# Substitutions in a minibinder for a Yersinia fimbrial subunit

The target is alpha-related fimbriae minor subunit 1 from Yersinia.

Target sequence: MMKKTLLSIMTMAVLASSTVAHSAVEEVSIPVEADVLPVVGIVDVTTGLPLTQVTKLVKDPASLEHAVTMGVVLLTNGHQKADVKIKNPLVLANATMGEELITKDITLAGKALTTQNTEFDAGDINIPQELTIVVEEMAGGAKVGTYTGNLELTVESKP

Starting binder: GSVTIEVFPDGRVRVRFDDEPEWLVFEPDPKRPNVLPPEVSPRGSRVFASFFRGNVWVIVEDPDGQFRLFRQPAN

Predicted starting complex, target first:
């Protein structure tokens, strides 16, 4: 059984390789799209796109900690510095059980992020860095379930 | 436009744009050997090179403010 999606993918690949040859043809279809890339922002190093996917923290089997480290790039539009802060404190909550995981540490390029600005300079920007999030279960362990939240960052470029 | 990236055993990186004959050469900083000081291309793009998690990363910031990211294994 062949899936329609697979056939469509092969067609797109062949069409892309033949577009150079078709430059002599007078028919032009110009799709227009505006990608608003952040002039200042933070992107996933793997995709080069804003962080939009759900990121799962991993439990340390020897502690009450859950953590993730991901590769990111802090982008500026020609500026040499940036300030980054947490807009609202991160809360991971299990709405069903009424429990929360305690935010322990959030770091970018080895610098702690808080609700106050943390400065990043020319040696920190426009290159891959690590963003680390650590949360902790309450003493005695957290109830079983899914805990969710959003990390909201404010990024502001500076000369 | 694409780039060609070459990584040398001593940690130097060189980068060439498809339509340019010249190479930009990046020298490692002994204080931060995984981050190479940025260079400016003949067309005015700022070019950043670094080593991260086994890859060399080249980030090109064009004069209009757009970024392009390139990566390849460092070996």
């Amino acid at each position: 059984m062949m899936k329609k999606t697979l056939l469509s993918i092969m067609t797109m690949a062949v069409l892309a390789s033949s577009t150079v040859a078709h430059s002599a043809v007078e028919e032009v279809s110009i799709p227009v799209e505006a990608d608003v890339l952040p002039v200042v922002g933070i992107v996933d190093v793997t995709t080069g796109l804003p962080l939009t996917q759900v990121t799962k923290l991993v439990k340390d089997p020897a502690s009450l900690e859950h953590a993730v480290t991901m590769g990111v790039v802090l982008l500026t539009n020609g500026h040499q510095k940036a300030d980054v802060k947490i807009k609202n404190p991160l809360v991971l909550a299990n709405a069903t059980m009424g429990e929360e995981l305690i935010t322990k540490d959030i770091t970018l390029a080895g610098k702690a992020l808080t609700t106050q600005n943390t400065e990043f300079d020319a040696g920190d920007i426009n290159i891959p860095q690590e963003l680390t999030i650590v949360v902790e279960e309450m003493a005695g362990g957290a109830k079983v379930g899914t805990y969710t939240g959003n990390l909201e960052l404010t990024v502001e470029s500076k000369p | 436009g694409s780039v060609t990236i070459e990584v040398f055993p001593d940690g130097r990186v060189r980068v060439r744009f498809d339509d340019e004959p010249e190479w930009l050469v990046f020298e490692p900083d002994p204080k931060r050997p995984n981050v190479l000081p940025p260079e400016v291309s003949p067309r005015g793009s700022r070019v950043f090179a670094s080593f991260f998690r086994g890859n060399v990363w080249v980030i090109v910031e064009d004069p209009d403010g757009q970024f392009r990211l390139f990566r390849q294994p460092a070996n």

Every structure and binding effect described here is computed, and none comes from an experiment.

## 1. Binder positions 59 and 61

Compare the starting design with a variant carrying I to M at position 59 and E to D at position 61: which binds more tightly? The starting design is predicted to, so it remains the parent, the best design so far, from which the next variant is made.

These strand 6 substitutions make a hydrophobic side chain more flexible and shorten an acidic one. Neither design can be placed reliably on the target, so contacts cannot explain the loss.

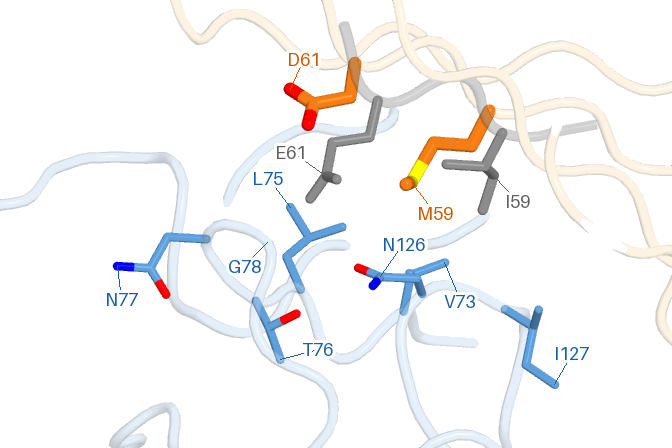
I to M at position 59 and E to D at position 61 near target V73, N77 and G78, with old side chains gray, new ones orange and target residues blue. Here and below, any dashes link polar atoms that lie close in one sampled model; a bond that most other predictions lack is treated as absent in the text.

## 2. Binder positions 52 and 65

Do F to Y at position 52 and G to N at position 65 leave the target bound more firmly? No, about as firmly in the prediction, and the parent stays.

Strand 5 gains a hydroxyl and strand 7 a polar side chain, but how the binder sits remains uncertain.

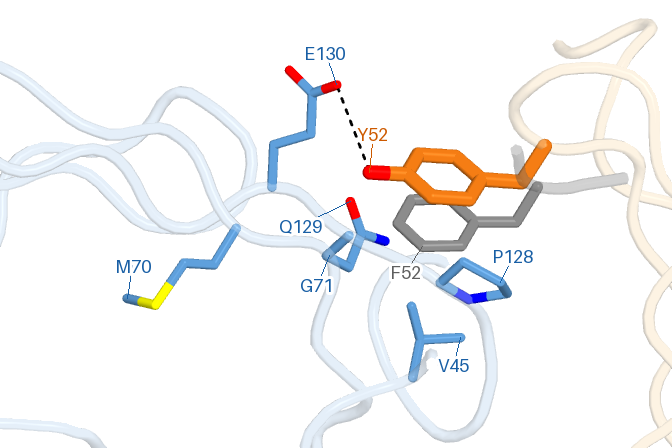
F to Y at position 52, near target G71, P128 and E130.

## 3. Binder positions 46, 53 and 65

Do R to Q at position 46, R to E at position 53 and G to R at position 65 leave binding intact? No, they impair predicted binding and are dropped.

Strand 5 loses a positive charge, a loop charge reverses, and strand 7 gains an arginine. Without a dependable complex, the cause stays open.

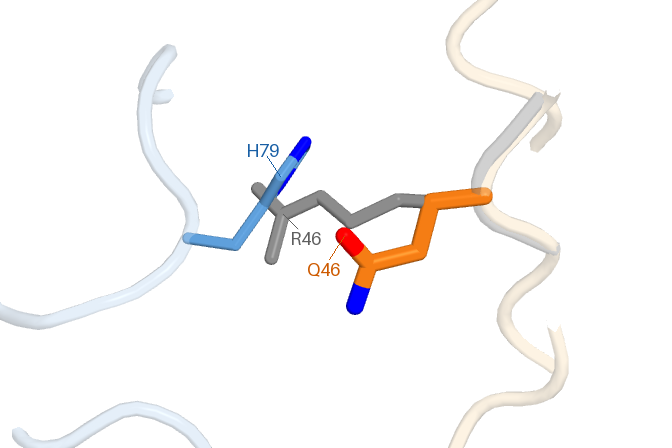
R to Q at position 46, overlaid near target H79.

## 4. Binder positions 59 and 65

Tighter or looser binding after I to V at position 59 and G to P at position 65? Neither, really, as modelled, so the parent stands.

Trimming a side chain on strand 6 and restricting the backbone of strand 7 still leaves the binder's placement unresolved.

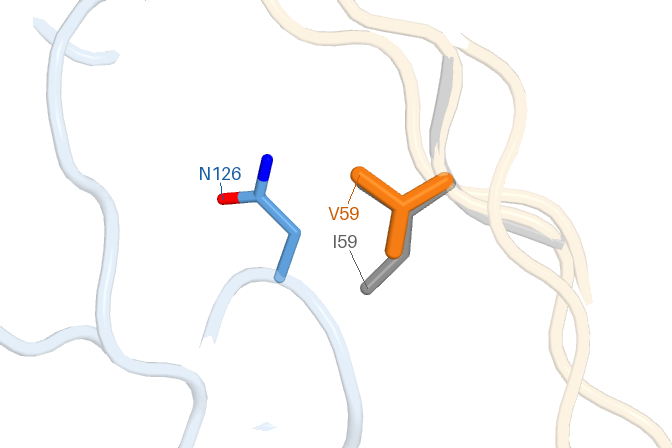
I to V at position 59, overlaid near target N126.

## 5. Binder positions 32 and 69

Suppose we introduce R to K at position 32 and L to F at position 69: what happens to binding? Predicted binding increases greatly, and this variant becomes the parent.

A well-defined complex now appears. F69, on strand 7, rests against target V43, G48, V73 and L75, a nonpolar patch that a broad ring may cover better than leucine does. K32, in a loop, makes no lasting contact. The ring is therefore the likelier cause, though the two substitutions are not tested apart.

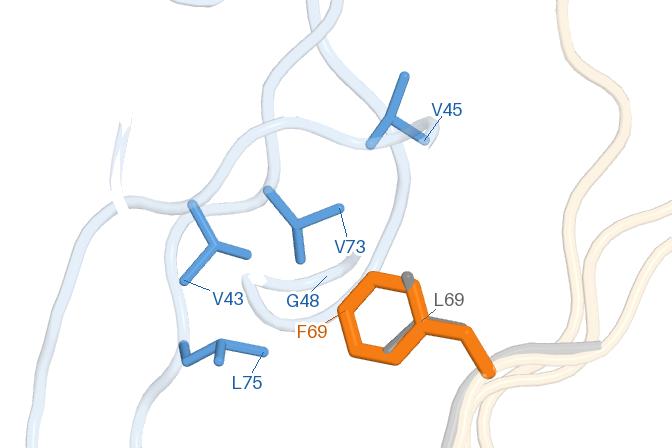
L to F at position 69, overlaid near target V43, G48, V73 and L75.

## 6. Binder positions 48 and 52

Which binds more tightly, the parent or a variant with F to D at position 48 and F to Y at position 52? The variant does in the prediction, and both substitutions are carried forward.

Both lie on strand 5. F48 lies against target N126, whereas D48 hydrogen-bonds to target H79 and contacts I127. Y52 keeps the ring's contacts with target G71, P128 and E130, loses Q129, and adds a hydrogen bond to E130, as suits a hydroxyl beside a carboxylate.

The binder also shifts: its W57 reaches target T46, its R46 loses hydrogen bonds to the target backbone at T76 and H79, and its S50 eases off target I127. The new polar pairings plausibly outweigh these losses, but neither can be credited alone.

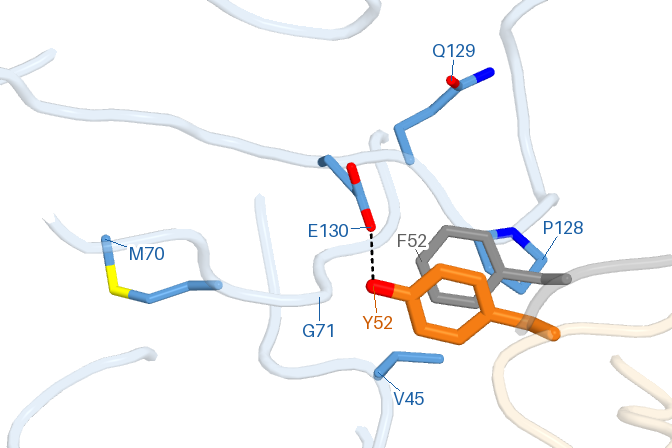
F to Y at position 52, beside target G71, P128, Q129 and E130.

## 7. Binder positions 46, 57 and 64

Is the target held more firmly after R to L at position 46, W to Y at position 57 and D to S at position 64? No, far less firmly by prediction, and the parent stays.

The variant has no reliable placement. In the parent, R46 on strand 5 lies against target G78 and H79, W57 on strand 6 covers target V45, T46 and P128, and loop residue D64 has no stable partner. Either contacting position could be responsible.

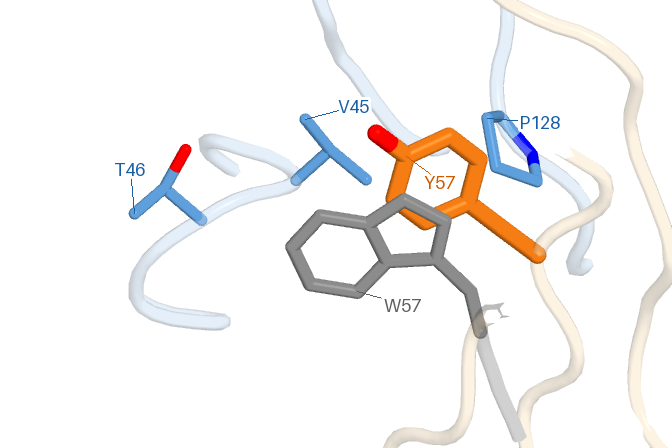
W to Y at position 57, overlaid near target V45, T46 and P128.

## 8. Binder positions 32 and 43

Does binding stay intact with K to Q at position 32 and R to S at position 43? No, modelled binding is severely impaired, and neither is kept.

Each removes a positive charge from a loop. Neither position touches the target consistently before or after, so the contacts do not explain this result.

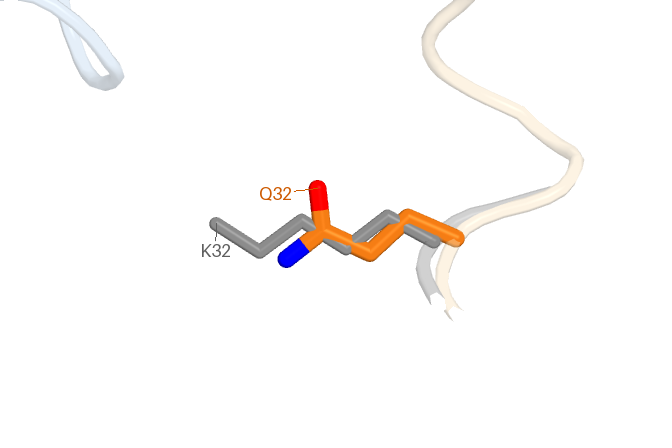
K to Q at position 32, with no target residue close enough to draw.

## 9. Binder positions 50, 53 and 69

Tighter or looser after S to R at position 50, R to Y at position 53 and F to Y at position 69? Much looser, as computed, so the parent remains.

The complex becomes uncertain, and each substitution offers a possible reason. S50 on strand 5 only grazes target I127 and P128, where arginine may not fit. Loop residue R53 forms a salt bridge with target E130, which tyrosine cannot do. Y69 would bring a hydroxyl to the nonpolar patch around target V43 and V73.

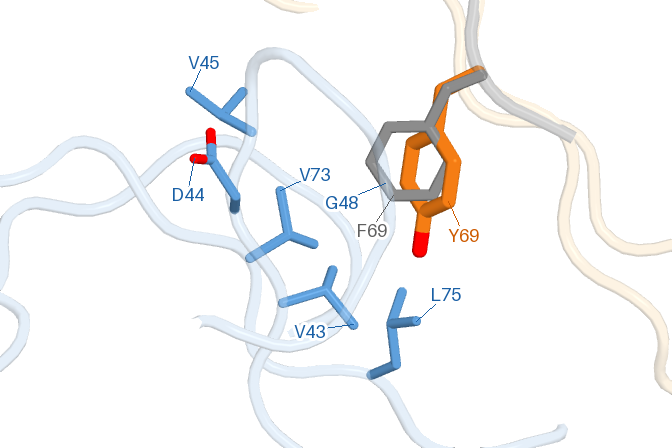
F to Y at position 69, overlaid near target V43, G48, V73 and L75.

## 10. Binder positions 59 and 61

What happens if we introduce I to F at position 59 and E to K at position 61? Predicted binding decreases sharply, and the variant is set aside.

On the parent's strand 6, I59 contacts target V73, while E61 hydrogen-bonds to target N77 and the backbone of G78. The variant cannot be placed with confidence. Phenylalanine may crowd the interface, and lysine cannot accept hydrogen bonds as glutamate does.

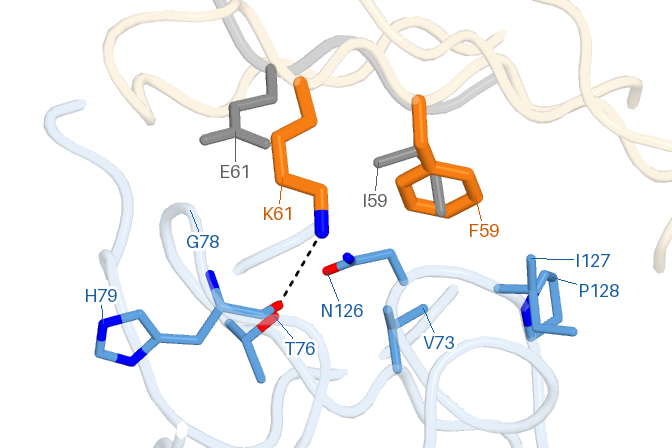
I to F at position 59 and E to K at position 61, near target V73, T76 and G78.

## 11. Binder positions 46 and 55

Compare the parent with a variant carrying R to L at position 46 and N to D at position 55: which binds more tightly? The parent, by a wide predicted margin, and it stays.

Again no dependable complex forms. N55 on strand 6 has no regular target partner, whereas R46 meets target G78 and H79. Suspicion falls on leucine, shorter than arginine and nonpolar, although the new negative charge may also matter.

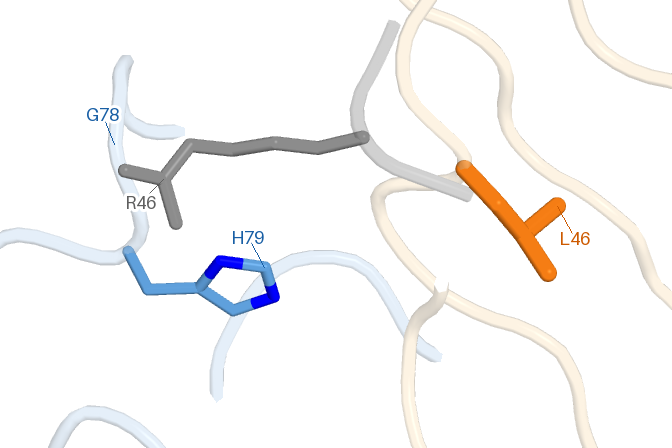
R to L at position 46, overlaid near target G78 and H79.

## 12. Binder positions 37, 41 and 71

Would you expect a firmer hold after P to I at position 37, S to T at position 41 and R to H at position 71? The predicted hold is far weaker, and the parent is retained.

Positions 37, in a loop, and 41, on strand 4, make no lasting contact in either design. On strand 7, R71 hydrogen-bonds to the backbone of target T46, and H71 here does not. The binder shifts, so its D48 loses target H79 and I127, and its V35 also loses I127. New contacts from binder K32, R46 and S50, to target D124, H79 and I127 respectively, apparently fail to compensate.

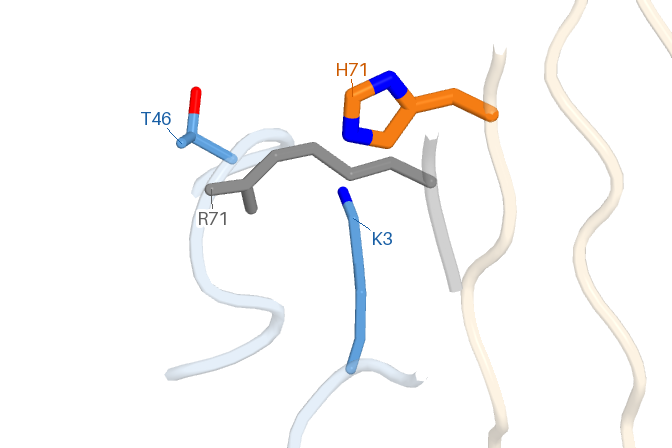
R to H at position 71, with target K3 and T46.

## 13. Binder positions 39, 57 and 71

Do E to Q at position 39, W to Y at position 57 and R to H at position 71 leave binding intact? Yes, and they improve predicted binding, giving a new parent.

Position 39, on strand 4, loses its charge and has no steady partner either way. The smaller ring of Y57 keeps target V45 and P128 but gives up T46. H71 now lies against target T46 while preserving the hydrogen bond to its backbone. Perhaps tyrosine makes room for histidine, which would fit the missing contact in variant 12, but no substitution is isolated.

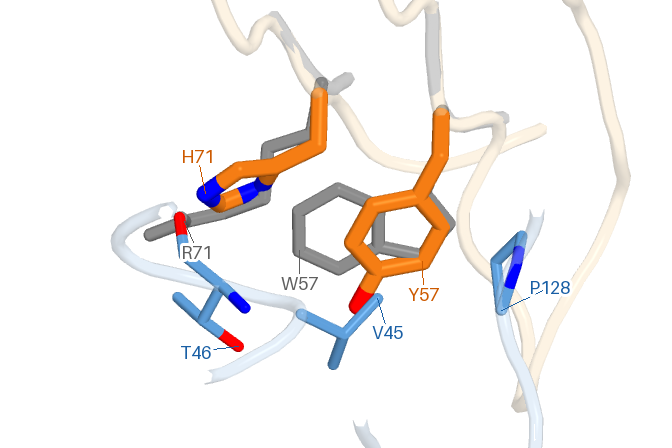
W to Y at position 57 and R to H at position 71, near target V45, T46 and P128.

## 14. Binder positions 21, 32 and 37

Tighter or looser after P to D at position 21, K to Q at position 32 and P to I at position 37? About the same in the model, so the parent is unchanged.

None of these loop positions engages the target steadily in the parent. Q32 now brushes target G123 and I127, and binder Y52 gains target V45, to little effect. Tolerance of Q32 and I37 here points tentatively to the other substitutions in variants 8 and 12.

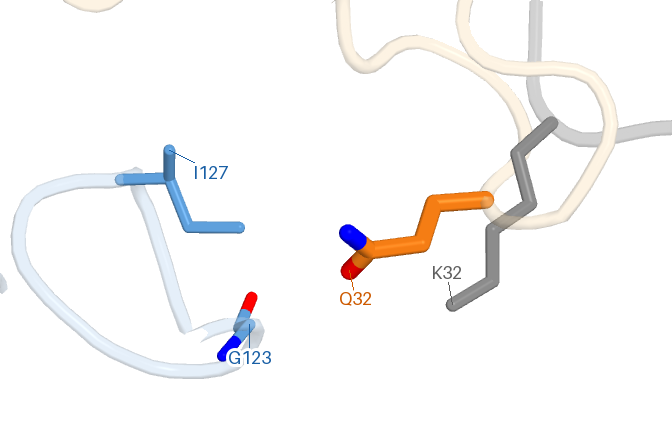
K to Q at position 32, near target G123 and I127.

## 15. Binder positions 46 and 69

Suppose we make R to S at position 46 and F to H at position 69: what happens? Binding is predicted to decrease, and neither is kept.

In this parent, R46 lies against target G78 and hydrogen-bonds to its backbone, while the short S46 merely grazes target H79. H69 retains target G48 and L75 but loses V43 and V73, suggesting that a smaller, more polar ring covers this patch poorly. Both losses may contribute.

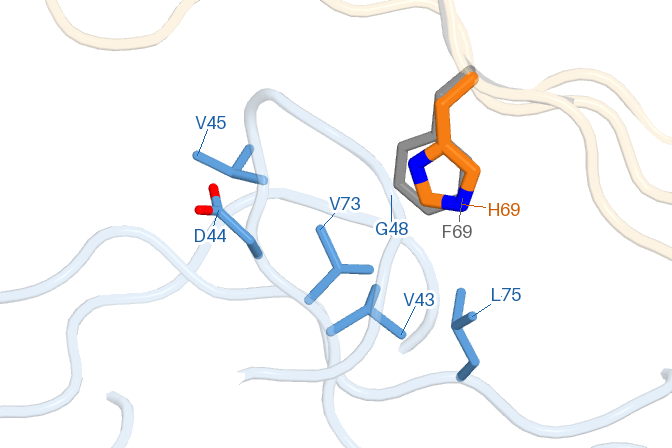
F to H at position 69, near target V43, G48, V73 and L75.

## 16. Binder positions 32 and 46

Which binds more tightly, the parent or a variant with K to Q at position 32 and R to L at position 46? The prediction strongly favors the parent, which stays.

The binder's placement becomes unreliable. Because Q32 is tolerated in variant 14, the likelier cause is leucine, whose side chain cannot replace the hydrogen bond to target G78.

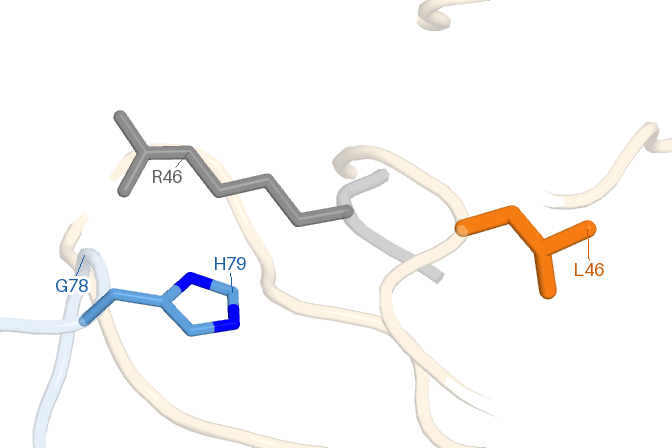
R to L at position 46, superimposed beside target G78 and H79.

## 17. Binder positions 32, 46 and 68

Is the target bound more firmly with K to Q at position 32, R to L at position 46 and R to Y at position 68? No, far less firmly as modelled, and all three are dropped.

R68 on strand 7 has no lasting target contact in the parent. Tyrosine there does not restore a defined complex, consistent with the trouble lying at position 46.

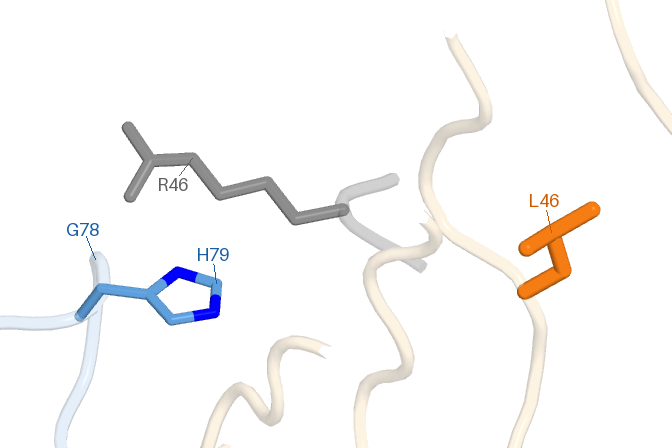
An overlay of R to L at position 46, with target G78 and H79.

## 18. Binder positions 32, 46 and 64

Do K to Q at position 32, R to L at position 46 and D to S at position 64 leave binding intact? No, computed binding suffers greatly, and the parent stands.

Removing the loop charge of D64, which has no stable target partner, leaves the complex unresolved. Every variant containing L46 shares this result, although none tests it alone.

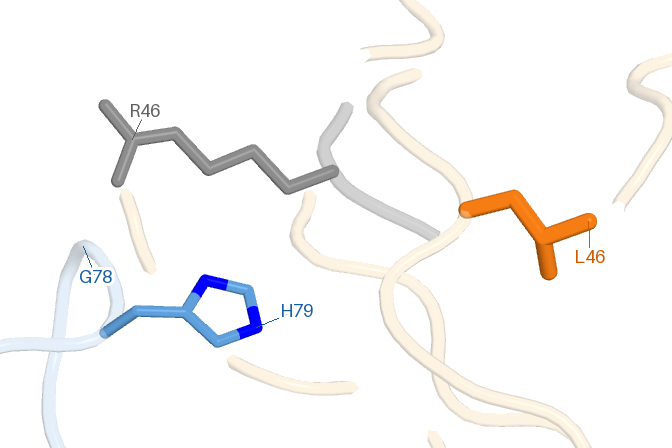
Target G78 and H79 beside an overlay of R to L at position 46.

## 19. Binder positions 53, 67 and 69

Tighter or looser after R to M at position 53, F to V at position 67 and F to L at position 69? Far looser by prediction, and the variant is discarded.

Methionine cannot keep the salt bridge from R53 to target E130. On strand 7, F67 covers target V39, L75, T76 and N126, and F69 covers the adjoining nonpolar patch. Shrinking both probably removes much of the buried surface, and no reliable placement remains.

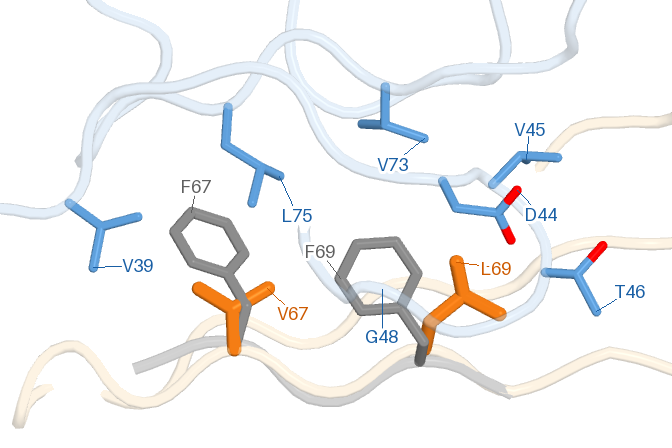
F to V at position 67 and F to L at position 69, overlaid near target V39, V43, V73 and L75.

## What does this target want from a binder?

The best design is variant 13, which has a confidently modelled interface and far better predicted binding than the start. It carries K32, Q39, D48, Y52, Y57, F69 and H71.

Final binder: GSVTIEVFPDGRVRVRFDDEPEWLVFEPDPKKPNVLPPQVSPRGSRVDASFYRGNVYVIVEDPDGQFRFFHQPAN

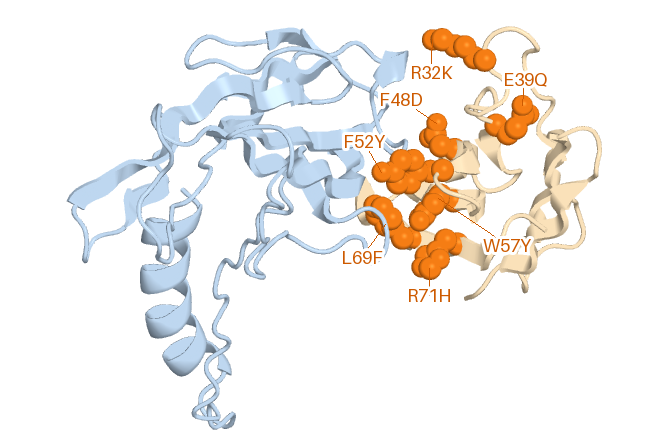
The final complex, with the target pale blue, the binder pale orange and side chains that differ from the start as orange spheres.

The predictions favor a hydrophobic center, with binder F67 and F69 over the target surface around V39, V43, V73 and L75. Binder I59 adds contact with target V73, Y57 with target V45 and P128, and V35 with target I127.

Around this center they favor matched polar groups. Binder R46, D48, E61 and the backbone of G65 hydrogen-bond to the target loop from N77 to H79. Binder Y52 and R53 offer a hydroxyl and a positive charge to target E130, and binder H71, in the company of Y57, bonds to the backbone of target T46.

They disfavor leucine at binder position 46, smaller or more polar replacements for F69, shrinking F67, losing the positive charge at 53, and a ring at 59 paired with lysine at 61. Because every variant combines substitutions, each of these preferences is an inference.